The target was a response regulator receiver from Rhodomicrobium.

Target sequence: MRASLPTEPASERDDLKAENPIEGVRVFFVEDEVLVAMLMEDFLEELGCVVAASAHRVGAALQKIEQVKFDVAVLDINVAGETVTPVAEELERRSIPFIFASGYCGNVLDDRFAGRPLLIKPFGQADLAAALLKALAKPAE

Starting binder sequence: QEEDEELEEELERLLEELFELANPKQKRAVEQFVQYFKRRNRDGEGGARTIRRLKRVLRRYLRYLRKQRRRRKRRRRRRRQ

Predicted structure:
Amino acid sequence: MRASLPTEPASERDDLKAENPIEGVRVFFVEDEVLVAMLMEDFLEELGCVVAASAHRVGAALQKIEQVKFDVAVLDINVAGETVTPVAEELERRSIPFIFASGYCGNVLDDRFAGRPLLIKPFGQADLAAALLKALAKPAE
Amino acid sequence: QEEDEELEEELERLLEELFELANPKQKRAVEQFVQYFKRRNRDGEGGARTIRRLKRVLRRYLRYLRKQRRRRKRRRRRRRQ
Repeated sequence: MRASLPTEPASERDDLKAENPIEGVRVFFVEDEVLVAMLMEDFLEELGCVVAASAHRVGAALQKIEQVKFDVAVLDINVAGETVTPVAEELERRSIPFIFASGYCGNVLDDRFAGRPLLIKPFGQADLAAALLKALAKPAE
Repeated sequence: QEEDEELEEELERLLEELFELANPKQKRAVEQFVQYFKRRNRDGEGGARTIRRLKRVLRRYLRYLRKQRRRRKRRRRRRRQ
């Protein structure tokens, strides 16, 4: 038993927190375009998430995964001309949920990842929240 | 209203400055981002909030582009010395 306090479960604050189920979720993201990364940070902060880390390249992302704790990741399918597949494989090995983000230009997911949520750029804050919640509900399908 | 017009004017000035510093890929990203949010918003409270977000993010980006421009100029000057 986590010996956290027997809570005030019917508290109004608890109800409001339950209505924002993504509050406090630690997010890692991989995105090479600086403007998009800044927008991602703004969306996540407004949602009440924690930006645990970000990376602009696949190699740096792999290093961050070893160093930083997070609950879910957002992976751009093409990062500076590289496919994000090695990062997705590492997250699968660690049983960490993730979603993909893609531009319209011919991005093709590996069949292994076909069940993962996919965001099409450009997307809004609500789209991001919905995709993250979906990933967190079934992290290791 | 006057506040909405001021917000839009500030956004337009910001975009002009961005486009003078941005490369073609960066320009496309800014255009797609702005078009997407303008199309999804309607007049009213939600629209102004969206414009304020756009300005906040784009101002950060402008500072980044200015910083990168200054770094490139300093590196070139040092190499020539």

All structures and changes in binding described here were computed by a model, not observed in experiments.

## Mutant 1

With F to L at position 33 and R to Y at position 53, the binder was predicted to fall far below the starting design. In helix 2, leucine kept phenylalanine's contact with target L39 and added L35. In helix 3, tyrosine lay against target L39 and D42, giving up arginine's salt bridge to D42, hydrogen bond to Q125 and packing on F43. Binder R56 also lost its bridge to D42, although R60 gained one. Removing a positive charge beside this acidic patch plausibly contributed.

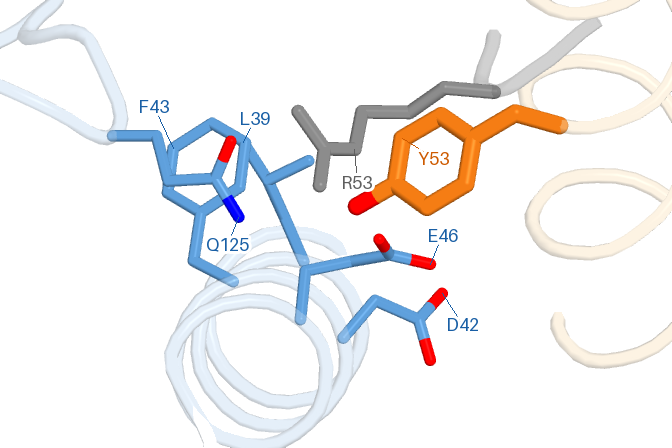
R to Y at position 53 near target L39, D42, F43 and Q125, with the old side chain gray, the new one orange and target residues blue. In every panel, a dashed line is a polar contact in that particular model; the discussion ignores those that don't recur across predictions.

## Mutant 2

Under F to I at position 37 and Y to K at position 61, predicted binding was severely impaired. Binder F37 had rested on target L39 and F43, while Y61 had covered V34, L35 and M38 and hydrogen-bonded to E33. The mutant could not be placed reliably, so its contacts were unknown. Losing both rings from a largely hydrophobic surface may have been too much.

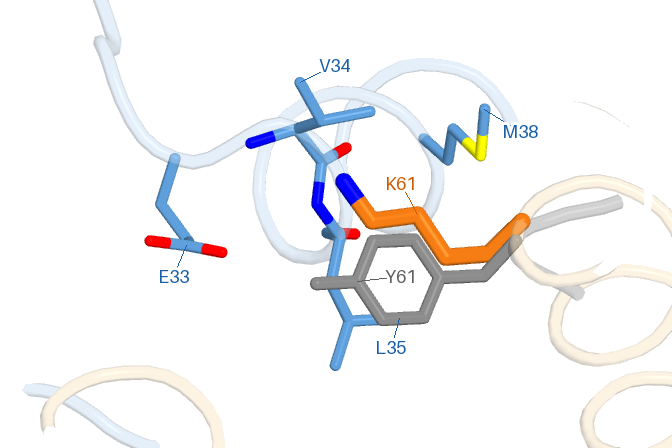
Y to K at position 61, overlaid on the earlier pose beside target E33, V34, L35 and M38.

## Mutant 3

In silico, the mutant with Y to A at position 36 and F to M at position 37 had about the same affinity as the starting design. Tyrosine had lain along the target's P122, F123 and G124 loop, hydrogen-bonding to the G124 backbone, whereas alanine reached only P122. Methionine kept target L39 but lost F43. Binder R40 settled against P122 and F123, perhaps compensating for the missing ring.

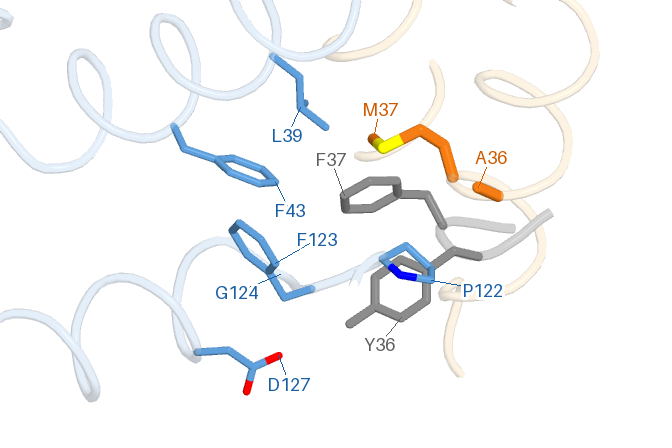
Y to A at position 36 and F to M at position 37, near target L39, F43 and P122 to G124.

## Mutant 4

Changing Y to I at position 36 and Y to S at position 61 was roughly neutral for predicted binding. Isoleucine touched target F43 and P122, serine touched only L35, and both tyrosines' hydrogen bonds disappeared. The binder shifted, bringing its Q26 onto target L35, its Q32 onto P122 and its R40 into a hydrogen bond with Q125. That repositioning may have offset the losses.

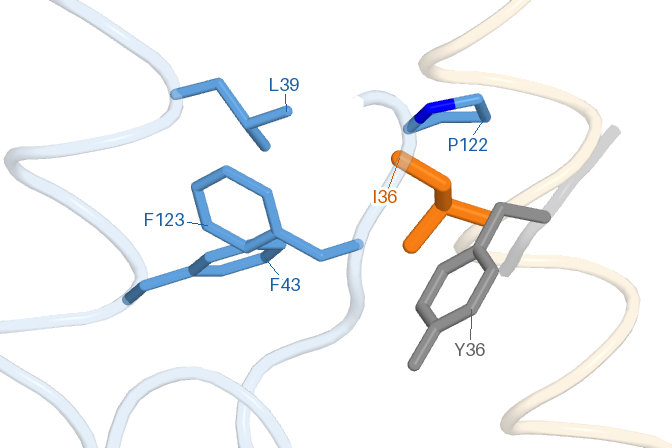
Y to I at position 36 near target L39, F43, P122 and F123, with the old binder overlaid on the new pose.

## Mutant 5

For the binder carrying Y to R at position 64, modelled association was disfavored relative to the starting design. Tyrosine had packed against target V34 and M38, but arginine kept only V34, and several helix 2 contacts also dropped away. A flexible, charged side chain probably suited this nonpolar spot less well than a ring.

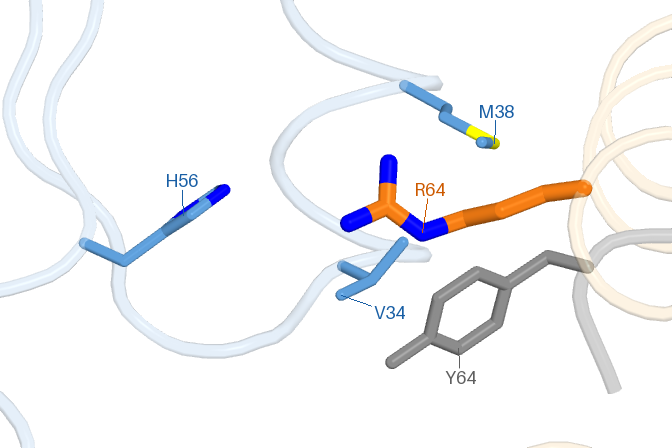
Y to R at position 64 near target V34 and M38.

## Mutant 6

With K to A at position 27 and Y to F at position 36, the binder was predicted to outbind the starting design, and it became the best design so far. Position 27 had no stable target contact either way. Phenylalanine preserved the packing along target P122 to G124 without the hydroxyl's hydrogen bond, and binder R40 gained a salt bridge to target D127. The hydroxyl seemed dispensable, but neither replacement could be credited alone. Both were carried forward.

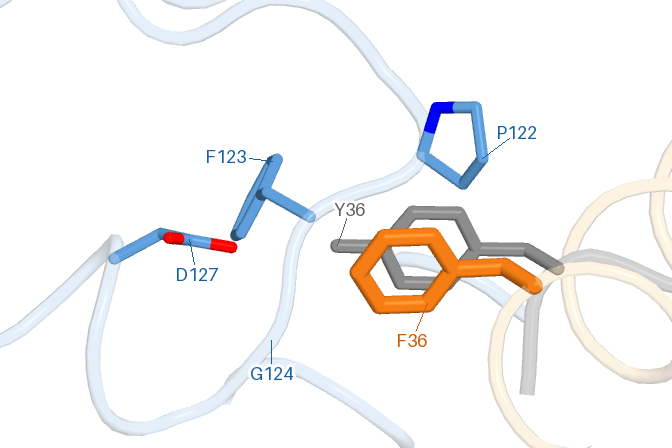
Y to F at position 36 near target P122, F123, G124 and D127.

## Mutant 7

Computed binding was badly impaired by R to Y at position 56 together with R to I at position 60. Binder R56 had paired with target D42, and R60 with E41 while leaning on M38. No trustworthy pose emerged, but stripping positive charge from opposite the target's acidic helix was a likely cause.

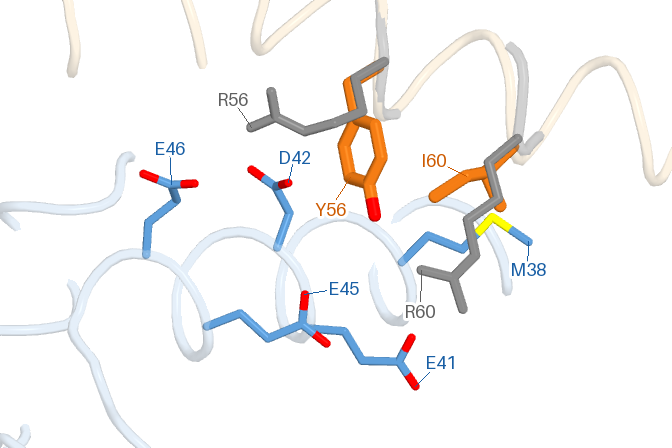
R to I at position 60 and R to Y at position 56, overlaid on the earlier pose near target M38, E41 and D42.

## Mutant 8

With F to L at position 33 alone, calculated affinity was on par with the best design so far. Leucine held on to target L39 and exchanged P122 for L35, so an aliphatic side chain seemed adequate. Although the background now differed, this pointed toward the position 53 replacement as the main liability in mutant 1.

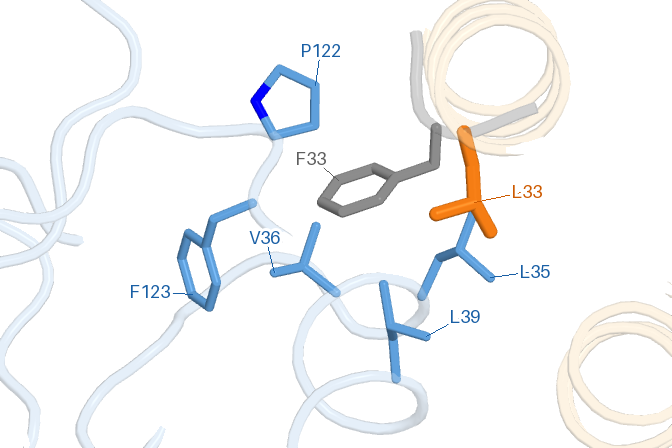
F to L at position 33 near target L35, L39 and P122.

## Mutant 9

The Y to W change at position 61 hurt predicted binding. Tryptophan hydrogen-bonded to the backbone of target L35 and packed against L35, M38 and L39, abandoning E33 and V34. Elsewhere, binder R53 lost its bridge to target D42 and its contact with F43, though R60 picked up D42. The larger ring may have unsettled its neighbours.

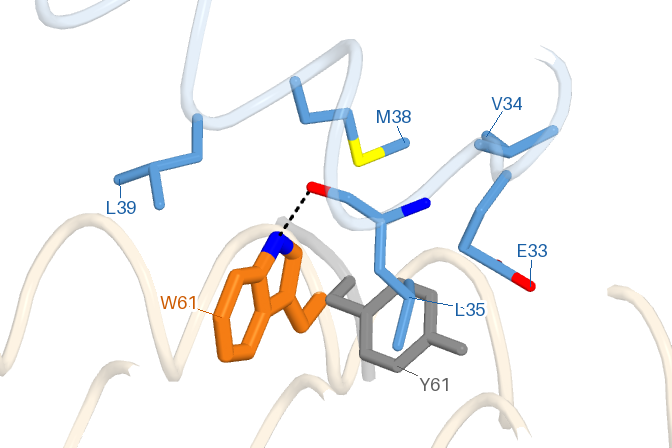
Y to W at position 61 near target E33, V34, L35, M38 and L39.

## Mutant 10

With F to T at position 36 and R to L at position 60, modelled association was strongly disfavored relative to the best design so far. Threonine reached only P122 of the target loop. Leucine kept target M38 but could not pair with E41, and a new bridge from binder R49 to target E46 did not make up the difference. Since smaller residues at position 36 had been tolerated in other combinations, losing R60 was the likelier cause.

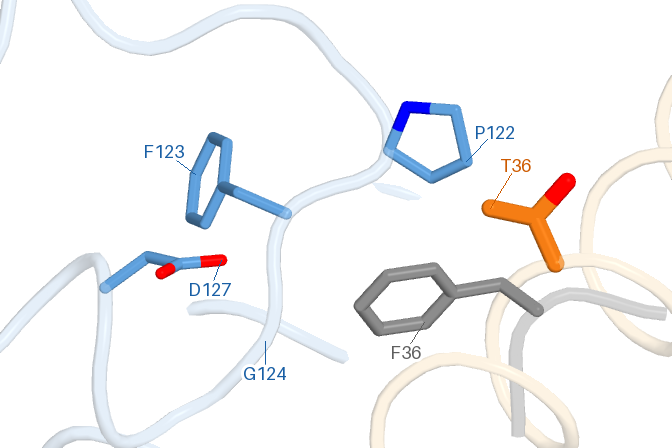
F to T at position 36 near target P122, F123 and G124.

## Mutant 11

With K to R at position 25 and R to Y at position 69, the binder was expected to match the best design so far. Lysine had formed a salt bridge with target D32, whereas arginine only grazed D32 and E33. Position 69 stayed clear of the target. Binder F33 gained contact with target V36, perhaps offsetting the lost bridge.

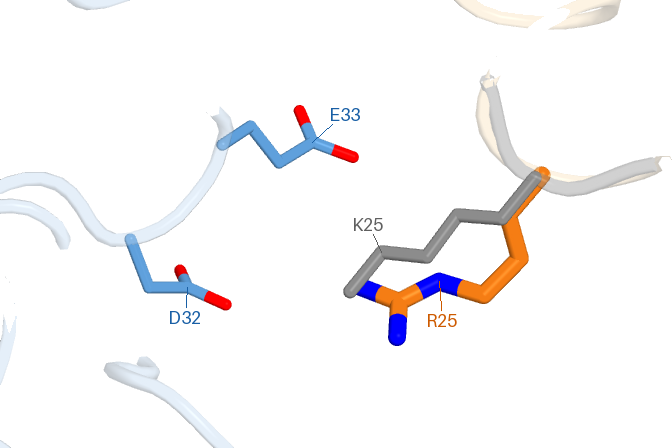
K to R at position 25 near target D32 and E33.

## Mutant 12

Predicted binding was preserved under Y to F at position 64. In this background tyrosine touched only target V34, and phenylalanine did the same. Taken with mutant 5, this suggested that the ring mattered more than its hydroxyl.

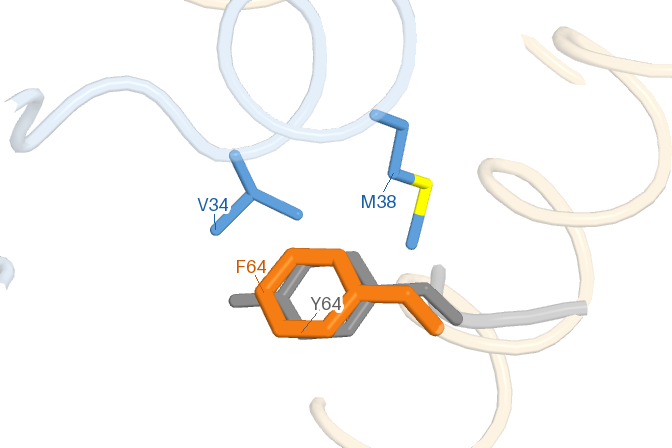
Y to F at position 64 near target V34 and M38.

## Mutant 13

In silico, A to T at position 29 improved affinity over the best design so far, and the replacement was carried forward. Alanine, in helix 2, had merely brushed target L35. Threonine packed against target E33 and hydrogen-bonded to it, while binder K25 also settled on E33 and binder Y61 released its own bond there. A short hydroxyl-bearing side chain seemed well matched to this acidic loop.

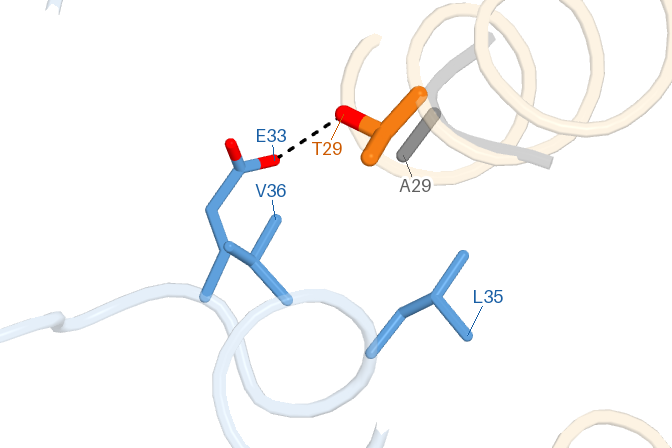
A to T at position 29 near target E33, L35 and V36.

## Mutant 14

Changing K to R at position 25 and R to E at position 40 was neutral for computed binding. The new arginine bridged target E33 as well as D32, while glutamate turned the bridge with target D127 into a close approach of like charges. Either the effects cancelled or both were small.

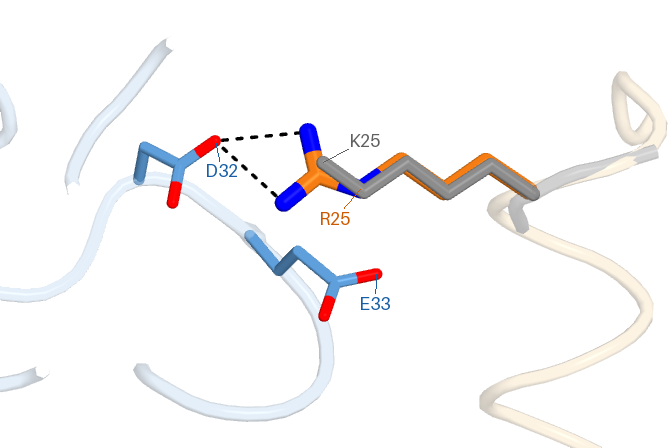
K to R at position 25 beside target D32 and E33.

## Mutant 15

For the binder carrying K to L at position 73, predicted association was level with the best design so far. Neither side chain made lasting contact with the target from this far along helix 3.

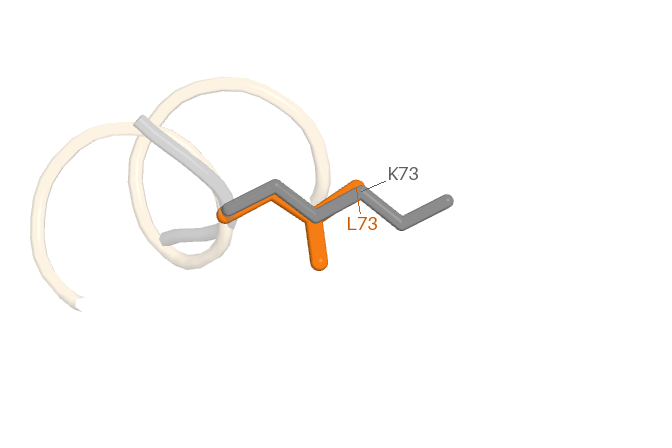
K to L at position 73, with no target residue close enough to draw.

## Mutant 16

With K to R at position 25 and E to R at position 45, the modelled binder appeared to match the best design so far. Arginine 25 again bridged target D32 and E33, while position 45, in a binder loop, stayed off the interface. The extra bridge brought no evident gain, which suggested that R40 had contributed little in the design behind mutant 14.

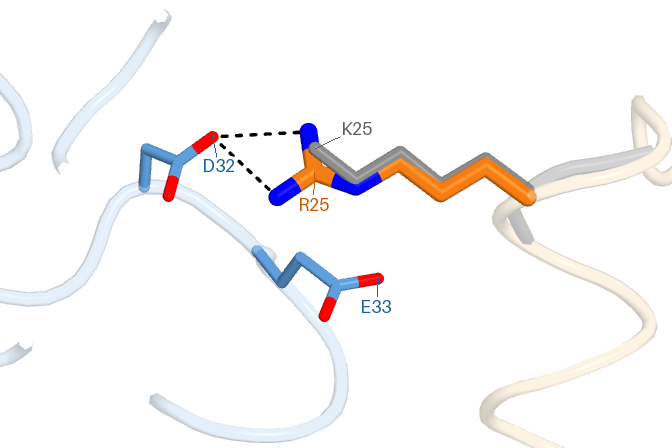
K to R at position 25 with target D32 and E33.

## Mutant 17

Predicted binding was severely impaired by V to A at position 57. Valine, in helix 3, had nestled among target M38, L39 and D42, but alanine reached only M38. The binder shifted, and its K25 and T29 lost their hold on target D32 and E33. Valine's branched side chain probably seated the whole interface.

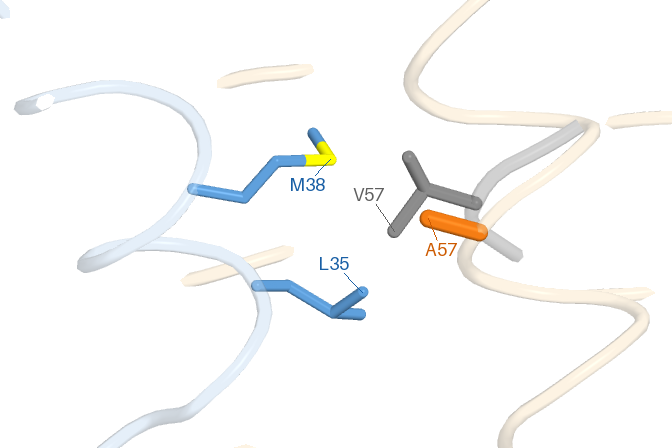
V to A at position 57 near target L35 and M38, with the old binder overlaid on the new pose.

## The final design

The best design overall was mutant 13, carrying K to A at position 27, A to T at position 29 and Y to F at position 36. It was predicted to bind better than the start, with a confidently modelled interface.

Final sequence: QEEDEELEEELERLLEELFELANPKQARTVEQFVQFFKRRNRDGEGGARTIRRLKRVLRRYLRYLRKQRRRRKRRRRRRRQ

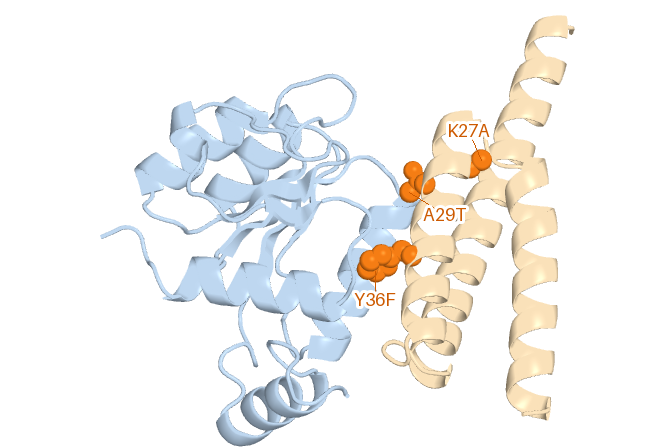
The final complex, with the target pale blue, the binder pale orange and side chains that differ from the start as orange spheres.

## What the target wanted

The predictions favored nonpolar packing on target V34, L35, M38, L39 and F43, bordered by partners for its acidic residues. That meant valine at binder position 57, phenylalanine or leucine at 33, and an aromatic ring at 64. Phenylalanine at 36 and 37 and tyrosine at 61 served well, although some smaller residues were tolerated in combination.

Around that core, the predictions favored threonine at binder position 29 for target E33, with lysine or arginine at 25 nearby. They also favored keeping binder R53 and R60 opposite target D42 and E41, though that evidence came only from paired replacements. The changes to avoid were alanine at 57, tryptophan at 61, arginine at 64 and loss of positive charge facing the acidic helix.